Antibody side chains at the surface of VapC

The target is VapC from Methanobrevibacter, a tRNA(fMet)-specific endonuclease. Its site is a patch of helices and adjoining loops, where aromatic side chains lie beside a run of acidic ones.

Target sequence: MIFLETSFIINFHVLKIQNHERSKEIWEDIEDKEMAISEMVIYETLTVLRKLNQNNKKLKEVHDFLVNSQNIKVFEDVIYYEKALKETFINPVGFFDNLSHVVMLANSIKEIASFDKDFDIFEDIKRIY

Starting antibody Fv: VH: QVQLVQSGAEVKKPGSSVKVSCKASGYQFAFKSLSWVRQAPGQGLEYLGYIFPYIDITNYNDKFKGRVTITADKSTSTAYMELSSLRSEDTAVYYCARLGLGDKPYAKDVWGQGTMVTVSS VL: DVVMTQSPLSLPVTLGQPASISCRSSQSLVDSDGDNQLYWFQQRPGQSPRRLIYKGSNRTSGVPDRFSGSGSGTDFTLKISRVEAEDVGVYYCMQHLKYPITFGQGTKLEIK

The two are predicted to dock like this:
Amino acid sequence: MIFLETSFIINFHVLKIQNHERSKEIWEDIEDKEMAISEMVIYETLTVLRKLNQNNKKLKEVHDFLVNSQNIKVFEDVIYYEKALKETFINPVGFFDNLSHVVMLANSIKEIASFDKDFDIFEDIKRIY
Amino acid sequence: QVQLVQSGAEVKKPGSSVKVSCKASGYQFAFKSLSWVRQAPGQGLEYLGYIFPYIDITNYNDKFKGRVTITADKSTSTAYMELSSLRSEDTAVYYCARLGLGDKPYAKDVWGQGTMVTVSS
Amino acid sequence: DVVMTQSPLSLPVTLGQPASISCRSSQSLVDSDGDNQLYWFQQRPGQSPRRLIYKGSNRTSGVPDRFSGSGSGTDFTLKISRVEAEDVGVYYCMQHLKYPITFGQGTKLEIK
């Protein structure tokens, strides 16, 4: 199972971003695997797409891709809030990065598709970039 | 149940074009790559290209450079392969296939029944 | 392009006897995860191909256990422990590491 982080999802869906071509290559390798996101990834993705001036049709498409894809499982993350906060006090990365890490640990997810180097601090997971 | 159903056999003249359809059912067509593979009479399998319909990612075998166009209509779950400037060497059975790289139900292979295209003068 | 070479191209076999088909690639098929991107297909007379083996050695669900895949890197083998009448057809190896996807020439299995 592979966790899809917001930077991967944005680069996959937006043509003029630096890692778009690389994200397509990664997808060709993983499209048949079971994948995971958390609720925060949905919220962050929609927010970032608007900041990148994507229209309502694109937001709807990306939302439906994340929620309706048969091989993408959406994990509840609010239940891990306190654990993520404790990790944030000891790790030099942001709260959402620590929340993603906690969701991955709790569900035995060891791989993350992400262009965010901050995830490299987590020795127990492998970043696909 | 997962199916790929192709359009019927075609007889074409050299220099013309052919467009083969492939209608998918029983799986999320938009979210899976669909490949096209052909087989000349008595010959092996040859890859033409693929489409990932959701965002129209295409890949083509350079051997067919400029002659193959692969498209998809997500609303009808139908893929199309068009081969232009037909030659007698293009006489083959053309397959659409979800090749599948694993054993999960969404990762298993599915093949169309094949479409015979005959190119003769 | 990655060249896939099968041997033999014609394989007459006595019913109930083992069969072995070799596939060799012009370059390693091991991906960054250590998986062999090598697949075996069977095409019975008048039928579409079907996948027998994925990632070098994993049998597709519903494929009889008399079929097995082995090998790594550039050299791969499909084995049938006891050939049955329904095994007649053409067998193809396929690589999915680099585009374009390429197939071996095929091995025609026939009953003597």

Binder residues are marked VH or VL, and numbering is sequential along each chain. All structures and outcomes here are computed, not measured. Each step makes one replacement in the parent, the best design so far, and is judged against it.

Does VH Tyr106→Ile, in CDR-H3, push affinity up or down? Down, by prediction, so the parent stays. The tyrosine rests against Asn71 in a target loop, whereas the isoleucine variant cannot be placed reliably. A broad ring may cover this surface better than a short, branched side chain.

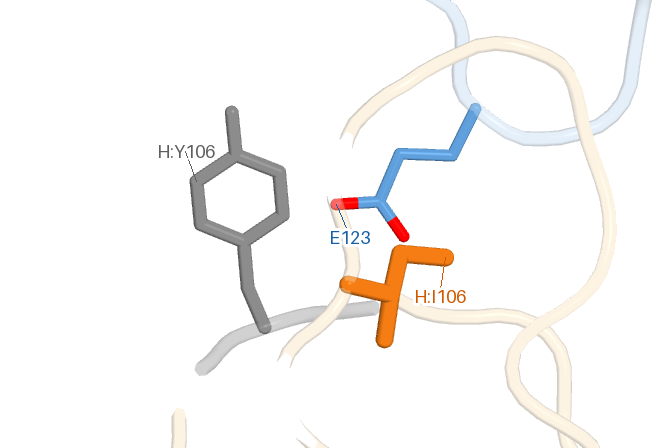
VH Tyr106→Ile near target Glu123, with the old binder laid onto the new pose, the old side chain gray, the new one orange and the target residue blue. Only one of the repeated predictions is pictured each time, with dashes for its possible hydrogen bonds; the text goes by what most predictions agree on, which may be fewer bonds.

Could VH Tyr54→Ile, in CDR-H2, boost binding? No, it is predicted to reduce binding and is dropped. The tyrosine lies against target His13 and Phe65 and hydrogen-bonds to His13 and the Glu61 backbone. The variant has no dependable pose, but an isoleucine side chain cannot form those bonds, which may contribute to the loss.

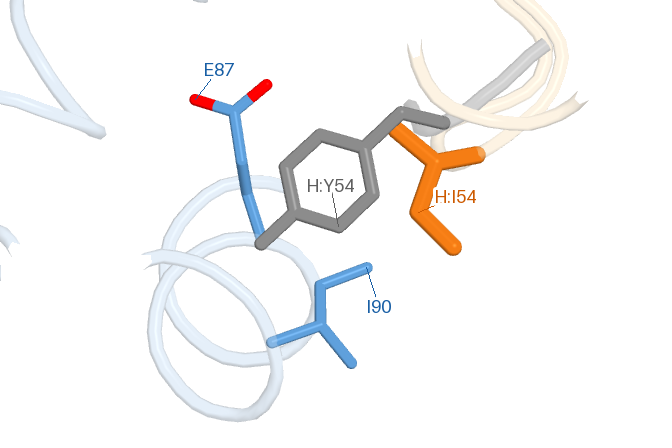
VH Tyr54→Ile, with the old binder overlaid on the new pose and target Glu87 and Ile90 drawn.

Does VH Tyr106→Val leave affinity intact? No, predicted affinity drops, and tyrosine stays. Valine is smaller still than isoleucine and would presumably struggle to reproduce the ring's contact with target Asn71. Its own contacts are unknown, because the modelled complex is uncertain.

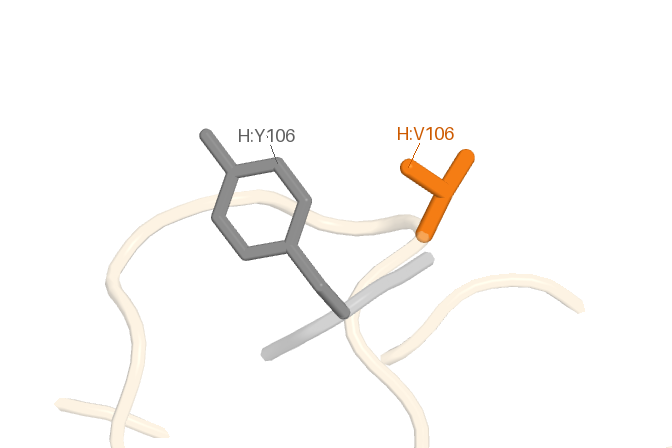
VH Tyr106→Val, with the old binder overlaid on the new pose and no target residue close enough to draw.

Does the VH Tyr54→Leu variant bind better or worse than the parent? Worse, in the prediction, and it is set aside. No trustworthy pose emerges. Leucine branches differently from isoleucine yet also loses, suggesting that hydrophobic bulk alone does not satisfy the surface around target His13, Glu61 and Phe65.

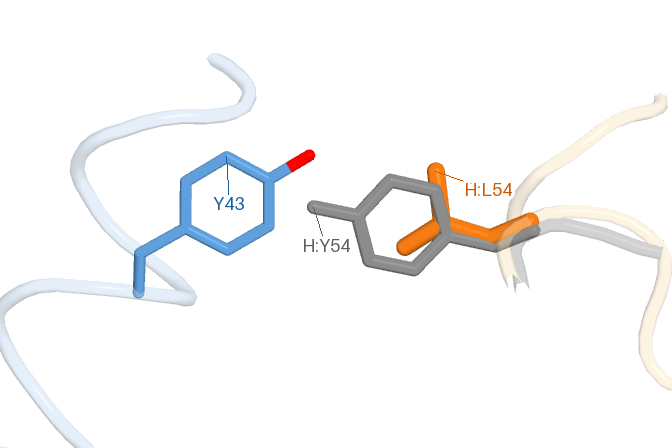
VH Tyr54→Leu near target Tyr43, with the old binder superposed on the new pose.

If the binder carried VH Tyr106→Glu, would binding get stronger? No, it is expected to weaken, so the parent stands. The ring that meets target Asn71 gives way to a carboxylate, and the binder's placement becomes doubtful. Negative charge may be unwelcome at this acidic site, though loss of the ring is what all three replacements here share.

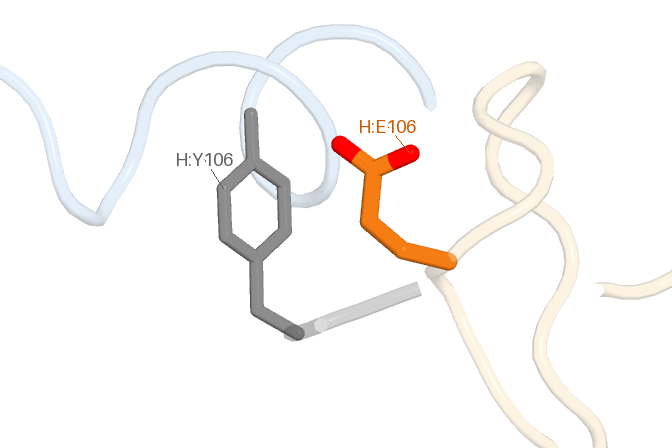
VH Tyr106→Glu, with the old binder superposed on the new pose and no target residue within drawing range.

Which way does VH Gln28→Asn, in CDR-H1, move affinity? Computed affinity goes down, and glutamine is retained. It hydrogen-bonds to the backbone of target Asn68 and Gln70 while lying along Ser69 and Gln70. Asparagine offers the same amide on a shorter stalk and may fall short, although the pose is too uncertain to confirm this.

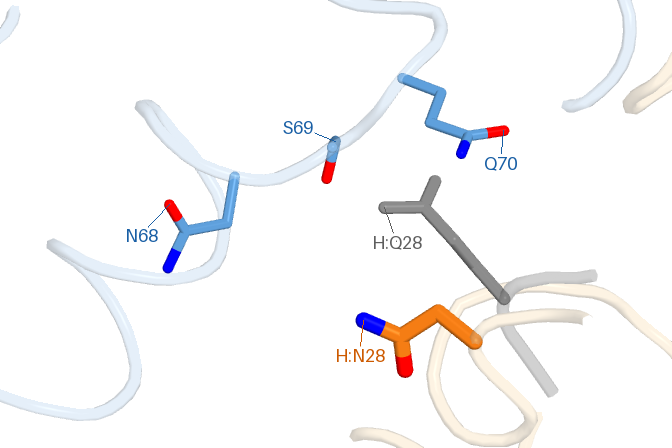
VH Gln28→Asn beside target Asn68, Ser69 and Gln70.

Could VH Phe52→Tyr, in CDR-H2, improve binding? No, predicted binding falls, and the replacement is discarded. Phenylalanine sits against target Phe12 and Trp27, while the tyrosine variant finds no convincing pose. The added hydroxyl may crowd this aromatic patch or become buried without a partner.

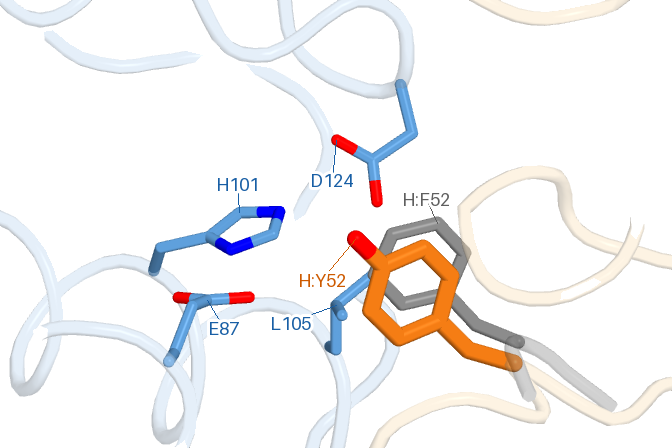
VH Phe52→Tyr, with the old binder laid onto the new pose and target Glu87, His101, Leu105 and Asp124 drawn.

Does VH Leu101→Arg, in CDR-H3, leave affinity unchanged? No, predicted affinity rises greatly, and this variant becomes the parent. Leucine engages target Asp32 only through a hydrogen bond from its own backbone. Arginine keeps that bond, adds a salt bridge to Asp32 and hydrogen-bonds to the target's Glu28 backbone. VH Lys32 loses its salt bridge to target Asp32, but a long, positive side chain reaching into this acidic stretch appears to more than repay that cost.

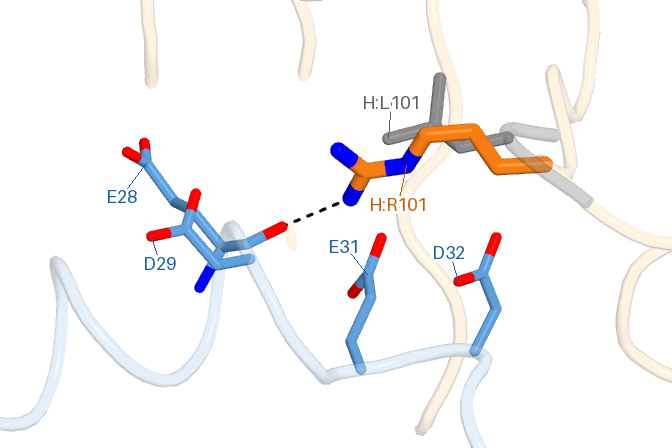
VH Leu101→Arg among target Glu28, Asp29, Glu31 and Asp32.

Is VH Ile55→Tyr, in CDR-H2, better or worse for binding? Far worse, by prediction, so isoleucine stays. It nestles against target Phe12, and with tyrosine the complex cannot be modelled with confidence. The larger ring may not fit, but there are no reliable new contacts to show why.

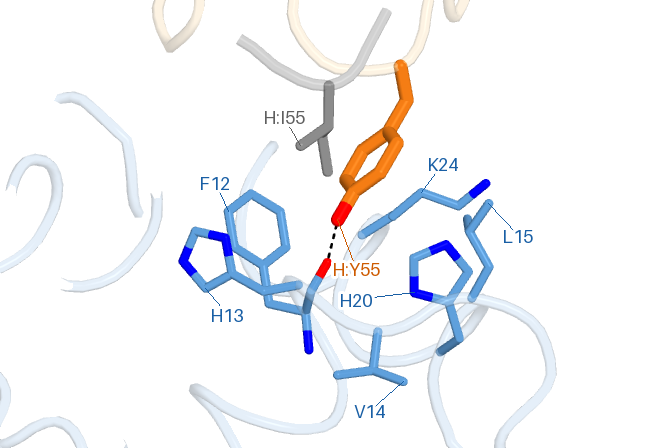
VH Ile55→Tyr with target Phe12, His13, His20 and Lys24 nearby.

Would binding strengthen if the binder carried VH Tyr54→Gly? No, it is predicted to weaken sharply, and the parent is kept. In this parent the tyrosine touches target Phe12, His13, Glu61 and Phe65, with hydrogen bonds to His13 and the Glu61 backbone. Glycine only grazes Glu61. New contacts form nearby, VH Phe31 with target Asp64, VH Phe52 with target Phe65 and VH Ile55 with target His13, but they apparently cannot make up for the missing side chain.

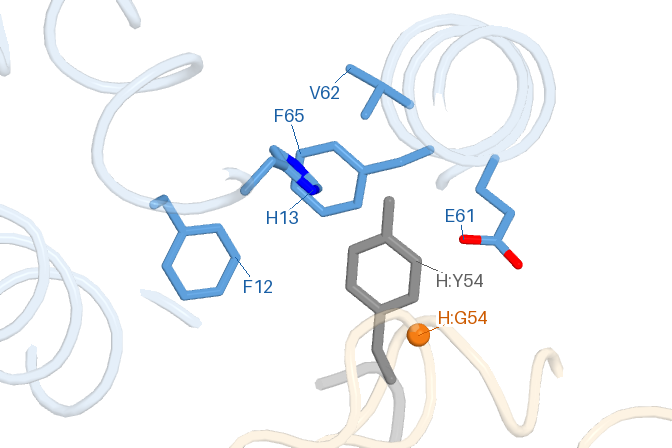
VH Tyr54→Gly facing target Phe12, His13, Glu61, Val62 and Phe65.

Does VH Ile57→Met, in CDR-H2, push affinity up or down? Up, in the prediction, and methionine is carried forward. Isoleucine contacts target Phe12 and Lys24, while methionine contacts only Lys24, so the contacts alone do not explain the gain. A flexible, unbranched side chain may settle more comfortably along the lysine.

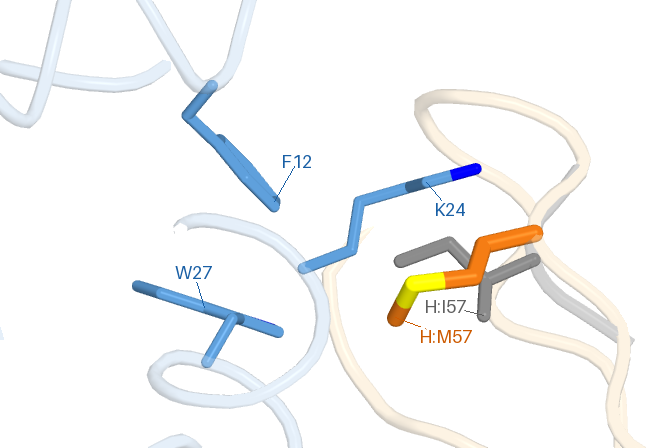
VH Ile57→Met beside target Phe12, Lys24 and Trp27.

Could VH Gln28→Ala boost binding? No, modelled binding falls steeply, and glutamine remains. Alanine makes no lasting contact with the target, giving up the hydrogen bonds to the Asn68 and Gln70 backbone and the packing along Ser69 and Gln70. VH Ile55 also loses a contact with target Lys24. Together with the asparagine result, this suggests that both the amide and its reach matter.

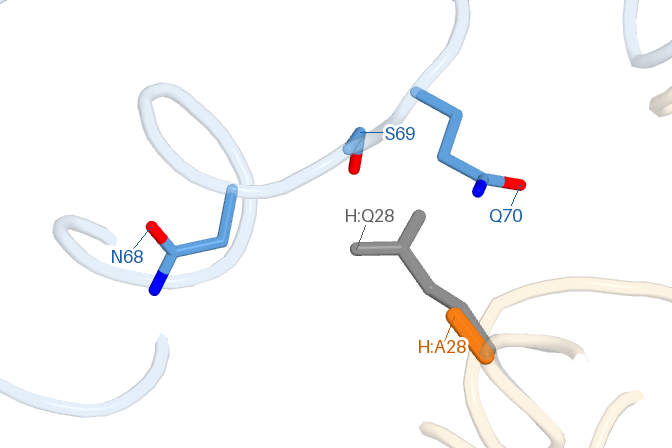
VH Gln28→Ala opposite target Asn68, Ser69 and Gln70.

Does VH Phe31→Tyr, in CDR-H1, leave affinity where it is? No, computed affinity increases, making this variant the new parent. Both rings lie against target Phe65 and Ser69, and no new hydrogen bond appears, so the contacts leave the improvement unexplained. The hydroxyl may simply suit a partly polar edge of the site.

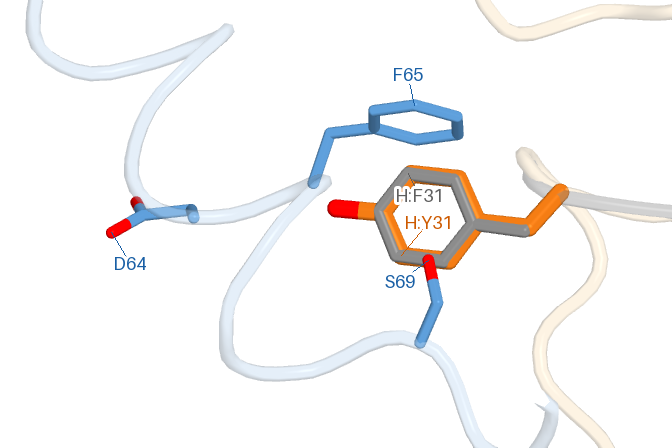
VH Phe31→Tyr next to target Asp64, Phe65 and Ser69.

Does the VH Met57→Tyr variant bind better or worse than the parent? Worse, as predicted binding drops, and methionine is kept. Tyrosine preserves the contact with target Lys24 and adds one with Glu28. As with isoleucine, touching more residues brings no advantage, which fits the idea that this position prefers a slender, adaptable side chain.

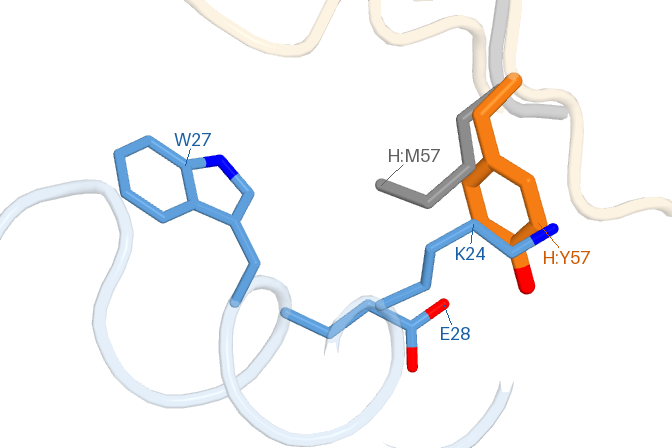
VH Met57→Tyr alongside target Lys24, Trp27 and Glu28.

If the binder carried VH Arg101→His, would it hold the target more tightly? No, binding is expected to weaken, so arginine stays. Histidine keeps the backbone hydrogen bond to target Asp32, and also rests against that residue and hydrogen-bonds to it through its side chain. VH Phe52 gains a contact with target Glu31. However, the salt bridge and the bond to the target's Glu28 backbone disappear, probably because histidine is shorter and mostly uncharged.

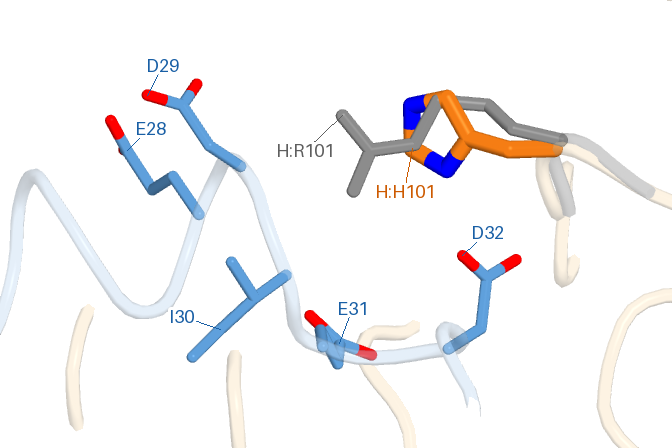
VH Arg101→His by target Glu28, Asp29, Ile30, Glu31 and Asp32.

Does VH Tyr54→Trp send affinity up or down? Down, by computation, and the parent stands. Tryptophan still hydrogen-bonds to target His13 and lies against His13, Glu61 and Phe65, but the bond to the Glu61 backbone is gone. Every replacement tried here lacks tyrosine's hydroxyl, so that group and its placement may matter along with the ring.

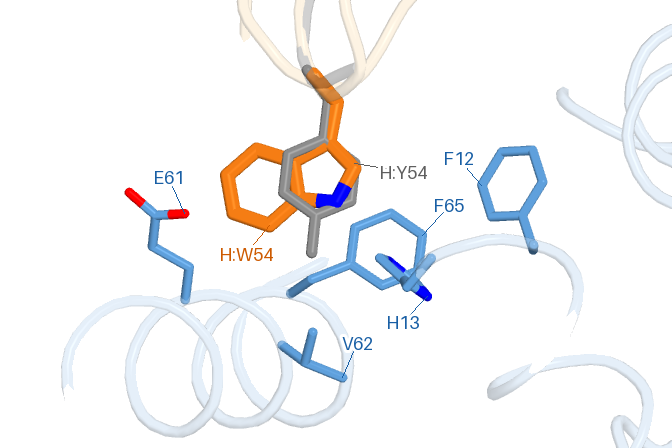
VH Tyr54→Trp amid target Phe12, His13, Glu61, Val62 and Phe65.

Could VH Ile55→Leu strengthen binding? No, predicted binding stays about level, and the parent keeps isoleucine. Leucine holds on to target Phe12 and trades Lys24 for His13, while VH Tyr54 gains packing against target Glu61. The two similarly sized aliphatic side chains seem to serve about equally well.

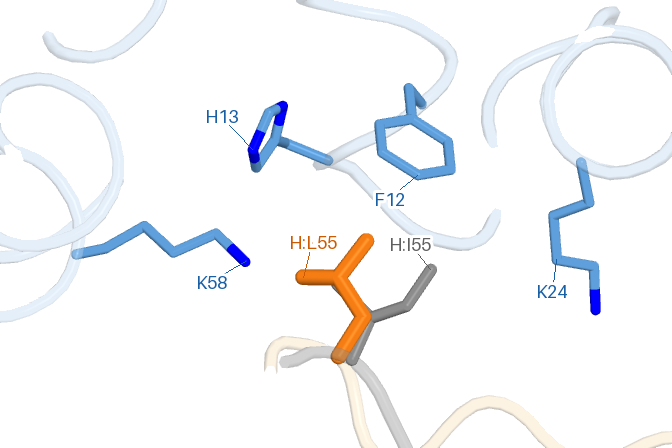
VH Ile55→Leu near target Phe12, His13, Lys24 and Lys58.

The best design overall combines VH Leu101→Arg, VH Ile57→Met and VH Phe31→Tyr. It is predicted to bind far better than the start, with a confidently modelled interface.

Its sequence: VH: QVQLVQSGAEVKKPGSSVKVSCKASGYQFAYKSLSWVRQAPGQGLEYLGYIFPYIDMTNYNDKFKGRVTITADKSTSTAYMELSSLRSEDTAVYYCARLGRGDKPYAKDVWGQGTMVTVSS VL: DVVMTQSPLSLPVTLGQPASISCRSSQSLVDSDGDNQLYWFQQRPGQSPRRLIYKGSNRTSGVPDRFSGSGSGTDFTLKISRVEAEDVGVYYCMQHLKYPITFGQGTKLEIK

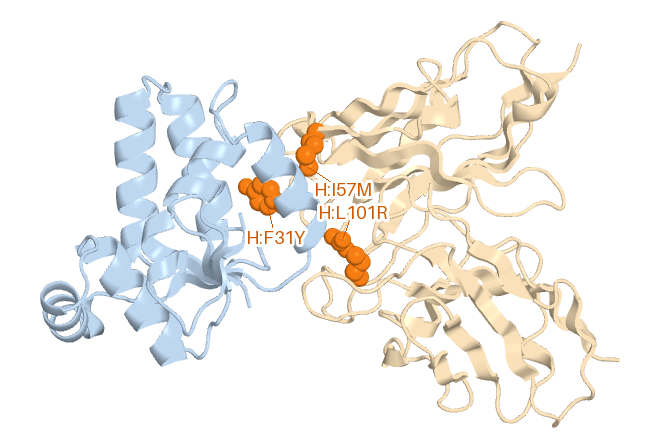
The whole final complex, with the target pale blue, the binder pale orange and the side chains that differ from the start as orange spheres.

So what does this target want from a binder? Along its acidic stretch, the predictions favor a long, positive side chain and hydrogen-bonding partners. Arginine at VH 101 pairs with target Asp32 and reaches the Glu28 backbone. Around it, VH Ser33 bonds to target Glu31, VH Tyr50 and VH Asn59 bond to target Glu28, and VL Asp33 pairs with target Lys33, though no step tests those positions.

Around target Phe12, His13, Lys24, Trp27 and Phe65, the predictions favor closely fitted rings and nonpolar side chains: tyrosine at VH 54 and VH 31, phenylalanine at VH 52, isoleucine or leucine at VH 55, and flexible methionine at VH 57. Along target Asn68 to Asn71, they favor the full reach of glutamine at VH 28 and the tyrosine ring at VH 106.

They argue against shortening VH Gln28, replacing VH Tyr54, putting a smaller aliphatic or acidic residue at VH 106, giving up the charge at VH 101, or placing tyrosine at VH 52, 55 or 57. Even a small change depends on its surroundings, since the same added hydroxyl is predicted to help at VH 31 and to hurt at VH 52.